# Editing a minibinder against a YfiR family protein

The target was a YfiR family protein from Parazoarcus communis, possibly a single domain of it: MPSCRHLLVSFSLLILPALVQGQWHGDERLARNPLAAGATVMGIAGYTRWPEAPLPLRMCVIGDGDLAESVRLHANRVQSETPLTLRELDPARPDIADCDLVYFGNMSAETVEALLRQLAGKPVLTLGEGAEFCSDGGMFCLDVVDGEIRFSANLDAISRSTLRVNPQVLRISRQLRGQGV

The starting design was a 75-residue minibinder: MSLEDLLAKLRRIAGKPGIYQIEAEPPRPGATPEESLERFREEAREAAASGSSVYSVTLEDNVLDALEEIAESAA

Backbone model:
Amino acid sequence: MPSCRHLLVSFSLLILPALVQGQWHGDERLARNPLAAGATVMGIAGYTRWPEAPLPLRMCVIGDGDLAESVRLHANRVQSETPLTLRELDPARPDIADCDLVYFGNMSAETVEALLRQLAGKPVLTLGEGAEFCSDGGMFCLDVVDGEIRFSANLDAISRSTLRVNPQVLRISRQLRGQGV
Amino acid sequence: MSLEDLLAKLRRIAGKPGIYQIEAEPPRPGATPEESLERFREEAREAAASGSSVYSVTLEDNVLDALEEIAESAA
């Protein structure tokens, strides 16, 4: 009876799960393109019109995380060629008065909600991470799906603002991939 | 066309008030704009049936061309 041979089958199954679990799923989120979220944010800004065109564009970043770091890296890279300024905001005492664009990284939901209330009605483009950011009244929320940057647009928040966004913005993820970003 | 105009059209198509979160994707191979618009309508109705006032729906982006053409011909 080959019942003693079942131990060999069980041994083989144990090997397969260990190999898959440890090697590749946690490391690829932004490994291939550390600038992708930053390029996406700047692409969205390029399709946005303010009531008075900001020159330079005053970009503010608040909070932590891989996507927020991508935004910082990309802004620093393009700053010499693009009329923008980058300012770091302190989550403990955020000063949003001189921002045309705020990117919200990871931080407490209470702080995010309070800042979005302060920005309501102001000509400030708001972007952040995750569907909750859009549900809380943010204009664009980024996510990573299969190693690529995706985003959603909160059409109500945008339409109630004084900003005007070209609907072609909804195509930029495909456009950026075609450009090798 | 503005995103405000797009939102107004999508709300009429879906028949529901609420906050629409839109993610754009390439159309399915061979899909016409009309087929893509009907898919959006079905997805919006299903999302609205959830009882939520926040609707996450996918828009196949060939619909943008169709909506722009309609707006231009109405002018």
């Amino acid at each position: 009876m080959p019942s003693c041979r079942h131990l060999l089958v069980s041994f083989s199954l144990l090997i397969l799960p260990a190999l898959v679990q440890g090697q590749w799923h946690g490391d690829e989120r932004l490994a291939r393109n550390p600038l992708a979220a930053g390029a996406t944010v700047m692409g969205i800004a390029g399709y946005t019109r303010w009531p008075e065109a900001p020159l330079p564009l005053r970009m503010c970043v608040i909070g932590d995380g891989d996507l927020a770091e991508s935004v910082r890296l990309h802004a620093n890279r393009v700053q010499s060629e693009t009329p923008l300024t980058l300012r770091e905001l302190d989550p403990a005492r955020p000063d949003i008065a001189d921002c045309d664009l705020v990117y919200f990284g990871n931080m407490s939901a209470e702080t995010v909600e309070a800042l979005l209330r302060q920005l309501a009605g102001k000509p400030v483009l708001t972007l952040g991470e995750g569907a909750e950011f859009c549900s809380d009244g943010g204009m664009f929320c980024l996510d990573v799906v299969d190693g690529e940057i995706r985003f959603s647009a909160n059409l109500d928040a945008i339409s109630r603002s004084t900003l005007r966004v070209n609907p072609q913005v909804l195509r930029i993820s495909r456009q950026l991939r075609g450009q090798g970003v | 066309m503005s995103l405000e105009d797009l939102l107004a059209k999508l709300r009429r198509i879906a028949g529901k008030p609420g906050i629409y979160q839109i993610e754009a994707e390439p159309p399915r191979p061979g899909a016409t704009p009309e087929e893509s618009l009907e898919r959006f309508r079905e997805e919006a109705r299903e999302a609205a049936a959830s009882g939520s006032s926040v609707y996450s729906v996918t828009l196949e982006d060939n619909v943008l061309d169709a909506l722009e053409e309609i707006a231009e011909s109405a002018a």

The site combined a target strand, Phe151 to Asn154, with neighbouring helices and a loop. It offered hydrophobic side chains such as Leu155 and Leu170, the acidic Asp156, and arginines including Arg160, Arg164 and Arg171. The binder met it with its first helix, first strand and third helix.

Every structure and change in binding was computed, not measured. Each mutant was built from and compared with the parent, meaning the best design up to that point.

## 1. Mutant p.Ile22Phe/p.Leu64Glu

In the p.Ile22Phe/p.Leu64Glu mutant, the binder's predicted hold on the target was weaker. In the parent, Ile22 of the first strand made a backbone hydrogen bond with target Ala153 and rested against Leu155, while Leu64 of the third helix lay against target Pro167 and Arg171. The mutant could not be placed reliably. Either the bulky ring or the new charge might have disturbed the fit, and both edits were dropped.

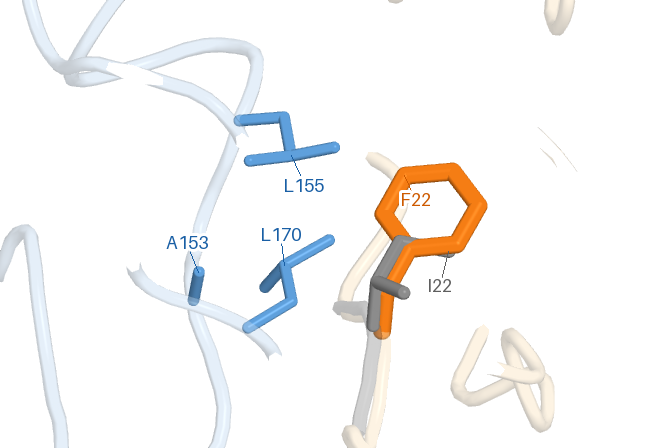
The p.Ile22Phe edit near target Ala153, Leu155 and Leu170, with the old side chain gray, the new one orange and target residues blue. Dashes in these pictures mark polar contacts in a single prediction; the description keeps to bonds found in a majority of the models.

## 2. Mutant p.Glu23Ser/p.Glu42Arg

For p.Glu23Ser/p.Glu42Arg, the computed result was a gain in binding over the parent. Binder Glu23, in the first strand, had formed a salt bridge with target Arg150, whereas serine only grazed Phe151 and Ser152. Position 42, in the second helix, made no lasting target contact with either residue. Binder Ile19 also lost its backbone hydrogen bond to target Asp156. These contacts did not explain the gain, and neither edit could be credited alone. Both were carried forward.

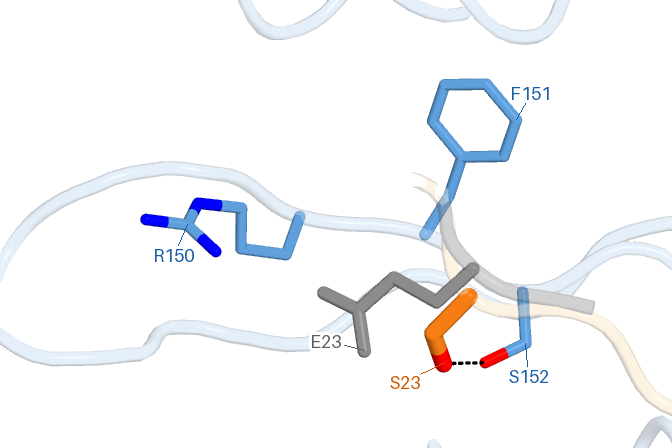
The p.Glu23Ser edit with target Arg150, Phe151 and Ser152.

## 3. Mutant p.Glu4Ser

When the binder carried p.Glu4Ser, its predicted affinity fell. Glu4, in the first helix, had touched target Ser159 and formed a salt bridge with Arg164. The short, neutral serine hydrogen-bonded to Ser159 but no longer reached the arginine. Binder Asp61 gained some packing against target Arg174, yet the new contacts apparently could not replace the charge pair. Glu4 stayed.

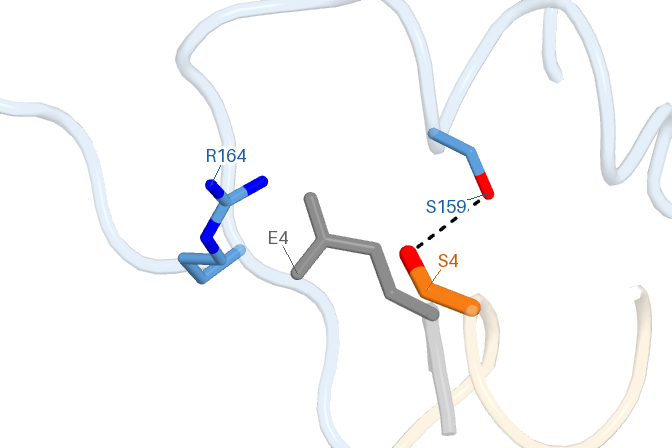
The p.Glu4Ser edit with target Ser159 and Arg164.

## 4. Mutant p.Leu7Met

Introducing p.Leu7Met gave looser binding in the prediction. Leu7, also in the first helix, had nestled against target Leu155 and Asp156, but methionine touched only Leu155. Both residues are hydrophobic, so leucine's branched shape probably filled this space better than a slender, flexible chain. Leu7 was retained.

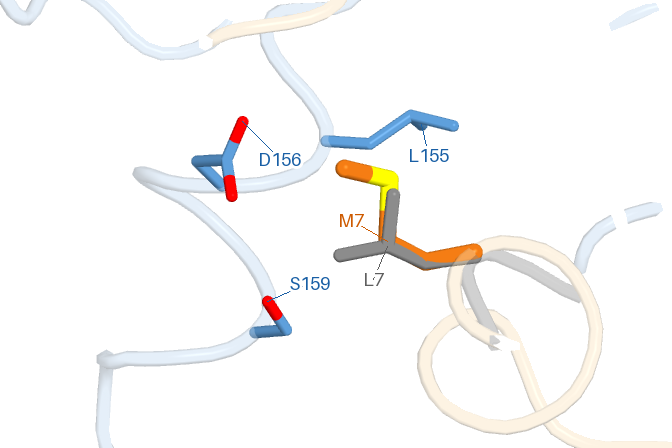
The p.Leu7Met edit with target Leu155, Asp156 and Ser159.

## 5. Mutant p.Ala24Lys

For p.Ala24Lys, predicted binding was much lower. Ala24, in the first strand, had sat against target Leu170. With lysine there was no trustworthy model of the complex, so its contacts could not be read. A positive charge would plausibly be unwelcome beside the target's hydrophobic Leu170 and positive Arg171. The edit was discarded.

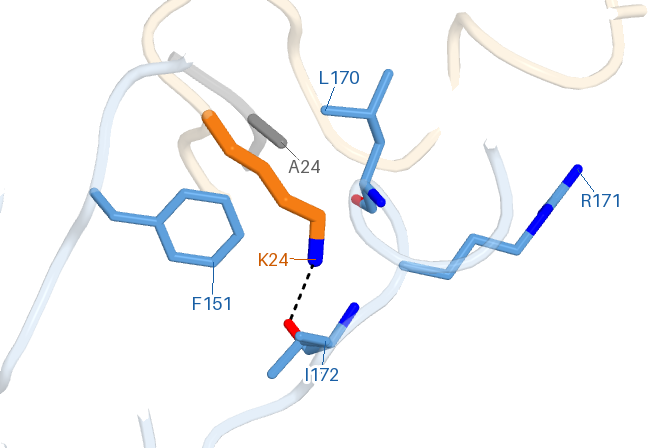
The p.Ala24Lys edit near target Phe151, Leu170, Arg171 and Ile172.

## 6. Mutant p.Tyr20Val

In the p.Tyr20Val mutant, the modelled hold on the target was weaker. Valine preserved this strand position's backbone pairing with target Leu155 but lost Tyr20's backbone hydrogen bond to Asp156. Binder Ile19 also slipped off Asp156, and binder Gln21 traded a hydrogen bond with target Ser135 for contact with Ser152. The smaller side chain may have changed how the strand was supported. Tyr20 stayed.

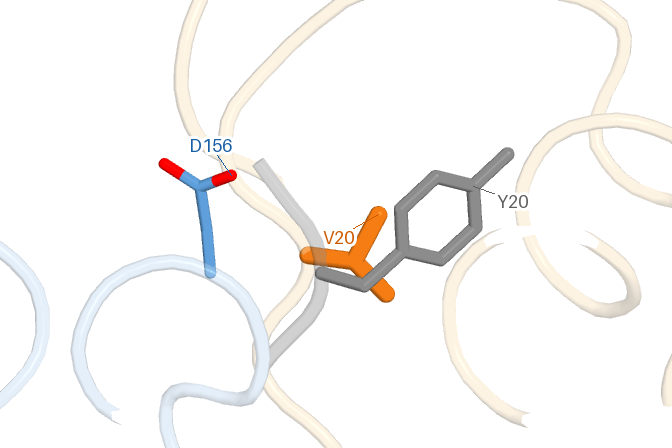
The p.Tyr20Val edit with target Asp156.

## 7. Mutant p.Gly18Glu

For p.Gly18Glu, the computed binding was about level with the parent's. Gly18, in the loop before the first strand, had only brushed target Asp156, and glutamate made no persistent contact. Binder Ile19 and Tyr20 lost their contacts with Asp156, and Gln21 its hydrogen bond to target Ser135. The same losses had accompanied p.Tyr20Val, so they alone probably did not explain that mutant's decline. The parent was unchanged.

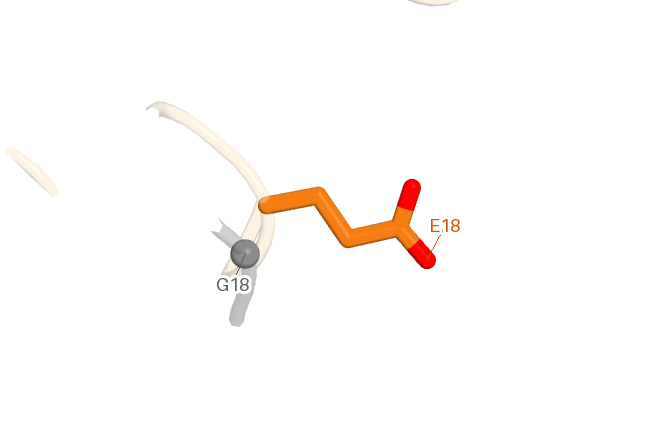
The p.Gly18Glu edit, with no target residue near enough to be drawn.

## 8. Mutant p.Ala24Leu

When the binder carried p.Ala24Leu, its predicted affinity rose. Alanine had reached only target Leu170, while leucine lay against both Leu170 and Arg171. An arginine's hydrocarbon stem is a useful packing surface, and the larger nonpolar residue probably filled spare room beside it. Binder Glu68 gained a salt bridge with Arg171, and binder Ser23 and Val54 settled against target Ser152 and Ser135 respectively, although binder Leu64 lost contact with Leu170. This mutant became the parent.

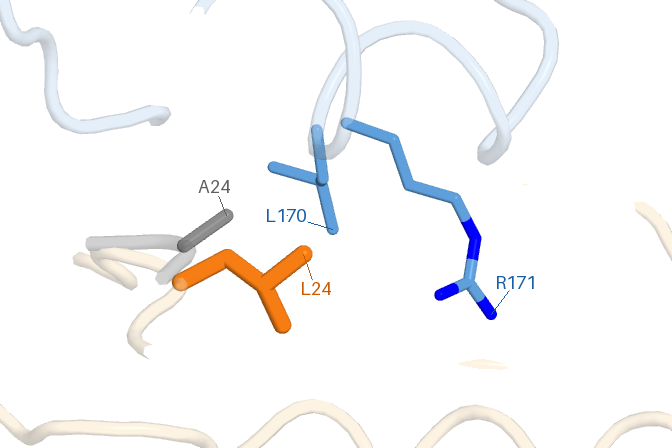
The p.Ala24Leu edit with target Leu170 and Arg171.

## 9. Mutant p.Leu24Thr

Introducing p.Leu24Thr loosened predicted binding greatly. Threonine gave up leucine's packing against target Leu170 and Arg171, instead hydrogen-bonding to the Leu170 backbone and, through its own backbone, to target Arg150. Binder Asp61 also lost a salt bridge with Arg171. With alanine tolerated, leucine preferred and lysine poor, position 24 appeared to need nonpolar contact more than hydrogen bonds. Leu24 was retained.

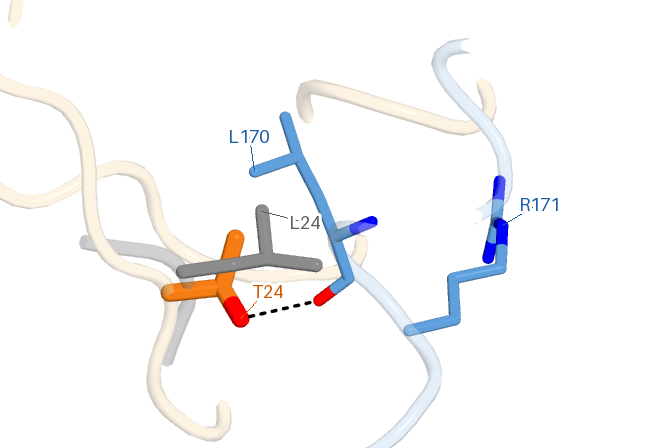
The p.Leu24Thr edit with target Leu170 and Arg171.

## 10. Mutant p.Glu68Gln

For p.Glu68Gln, predicted binding was lower. Glu68, in the third helix, had made a hydrogen bond to target Gln168 and a salt bridge with Arg171. Glutamine, similar in length but neutral, hydrogen-bonded to both, suggesting that the charge itself mattered. Binder Ser23 also switched from packing to hydrogen bonding with target Ser152, and binder Val54 left target Ser135. Glu68 stayed.

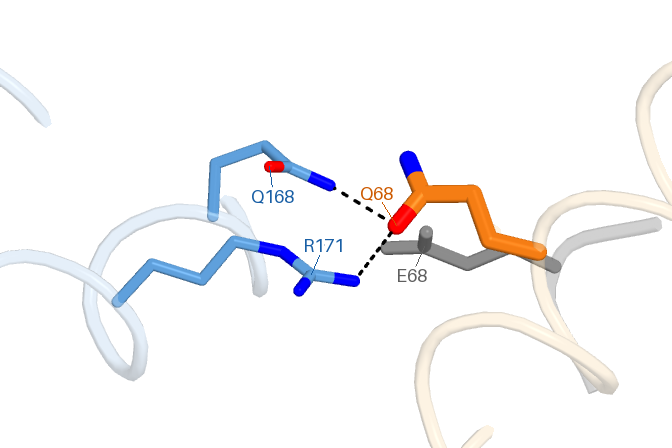
The p.Glu68Gln edit with target Gln168 and Arg171.

## 11. Mutant p.Leu64Gln

In the p.Leu64Gln mutant, the predicted hold on the target was far weaker. Binder Leu64 had leaned against target Arg171, and with glutamine the bound arrangement became uncertain. Together with the earlier double mutant containing Glu64, this suggested that a polar group suited the position poorly, even without a charge. The edit was dropped.

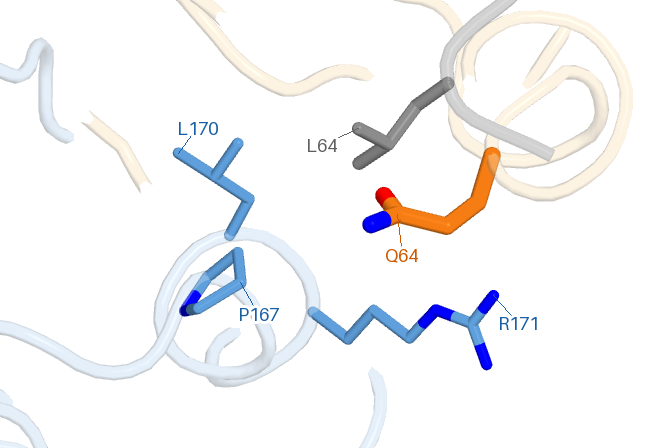
The p.Leu64Gln edit near target Pro167, Leu170 and Arg171.

## 12. Mutant p.Ala49Glu/p.Asp61Thr

For p.Ala49Glu/p.Asp61Thr, the computed result was a gain in binding over the parent. Position 49, in the second helix, had no stable target contact before or after. Asp61, in the third helix, had formed salt bridges with target Arg171 and Arg174, and threonine kept no regular contact. The contacts left the gain unexplained, and the edits were not tested separately. Exposed salt bridges can contribute little, because water competes for both charges. Both edits were carried forward.

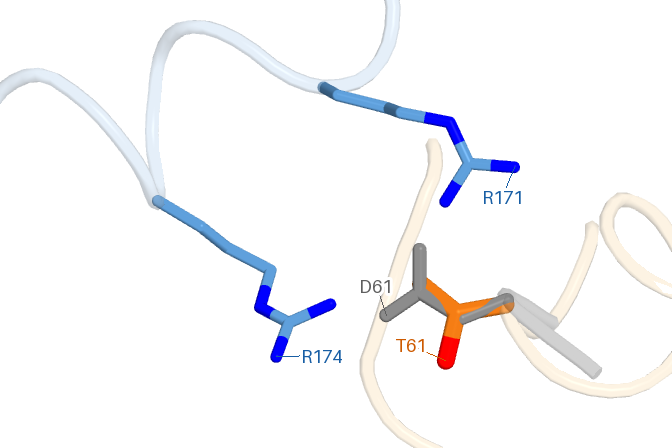
The p.Asp61Thr edit with target Arg171 and Arg174.

## 13. Mutant p.Ile19Asp

When the binder carried p.Ile19Asp, its predicted affinity rose. Ile19, in the first strand, had rested against target Asp156. Aspartate kept that contact and added a salt bridge with target Arg160, which apparently outweighed having a like charge close to Asp156. Contact with target Ser152 also passed from binder Ser23 to Gln21. This mutant became the parent.

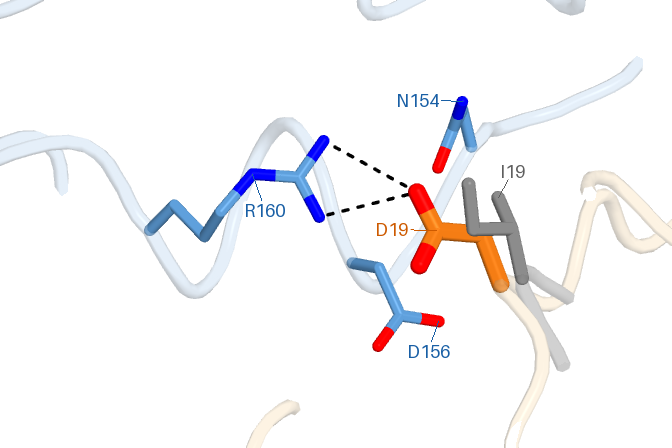
The p.Ile19Asp edit with target Asn154, Asp156 and Arg160.

## 14. Mutant p.Asp19Pro/p.Leu24Asp

Introducing p.Asp19Pro/p.Leu24Asp gave much looser binding in the prediction. Binder Pro19 still touched target Asp156 but lost the salt bridge with Arg160. Binder Asp24 touched target Leu170 but no longer Arg171, and binder Ile22 gained contact with Leu170. A charge at position 24 fitted the pattern of poorly tolerated polar residues there, but the proline could also have been responsible. Neither edit was kept.

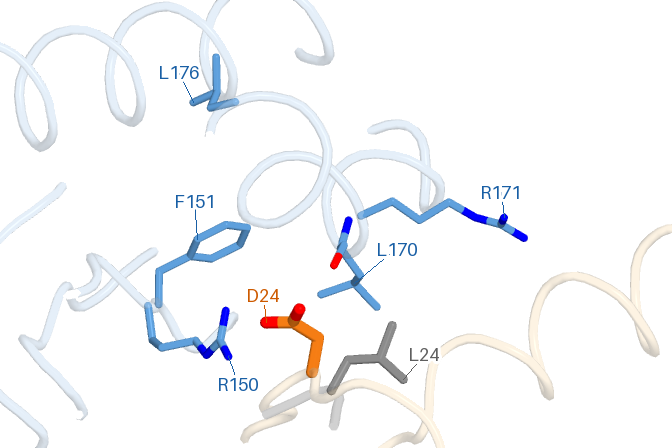
The p.Leu24Asp edit with target Arg150, Phe151, Leu170, Arg171 and Leu176.

## 15. Mutant p.Glu68Asp

For p.Glu68Asp, predicted binding was much lower. Binder Glu68 had engaged target Gln168 and Arg171, whereas the aspartate mutant yielded no dependable placement. Aspartate keeps the charge but is one methylene shorter, so it may have fallen short of these partners. Taken with the glutamine mutant, this suggested a need for both charge and reach. Glu68 stayed.

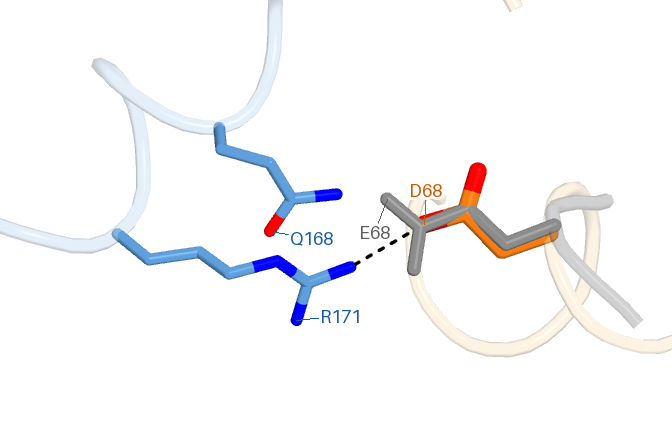
The p.Glu68Asp edit with target Gln168 and Arg171.

## The best design and what the target wants

The best design came from mutant 13 and differed from the start by p.Ile19Asp/p.Glu23Ser/p.Ala24Leu/p.Glu42Arg/p.Ala49Glu/p.Asp61Thr. It was predicted to bind far better than the start, with a confidently modelled interface.

Its sequence was: MSLEDLLAKLRRIAGKPGDYQISLEPPRPGATPEESLERFRREAREAAESGSSVYSVTLETNVLDALEEIAESAA

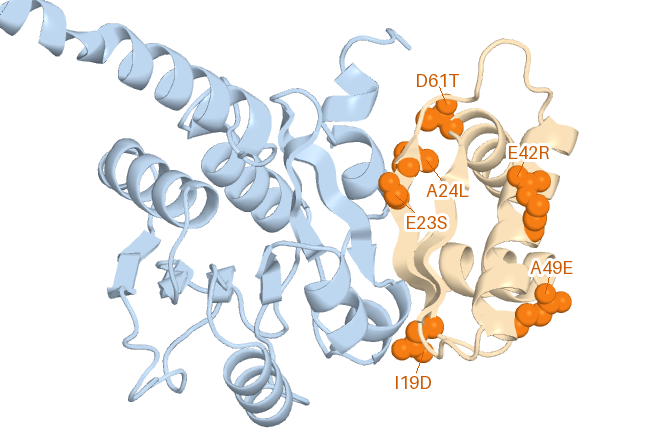
The whole final complex, with the target pale blue, the binder pale orange and side chains that differ from the start as orange spheres.

The predictions favored a binder strand paired through the backbones of Tyr20 and Ile22 with target Leu155 and Ala153. Binder Leu3, Leu6, Leu7 and Ile22 gathered around target Leu155, while binder Leu24 covered target Leu170 and joined binder Leu64 against target Arg171. Leucine was the preferred residue among those tried at positions 7, 24 and 64, as was tyrosine at 20.

Around this core, the predictions favored acidic binder residues facing target arginines: Glu4 with Arg164, Asp19 with Arg160, and Glu68 with Arg171. The salt bridges from binder Arg11 to target Asp156 and from binder Asp65 to target Arg171 were present at the start and the end but were never tested. Those from binder positions 23 and 61 appeared dispensable, at least alongside the accompanying edits.

The changes to avoid, according to the predictions, were polar or charged side chains at binder positions 24 and 64, trading Glu4 for a short neutral residue, and removing either the charge or the length of Glu68.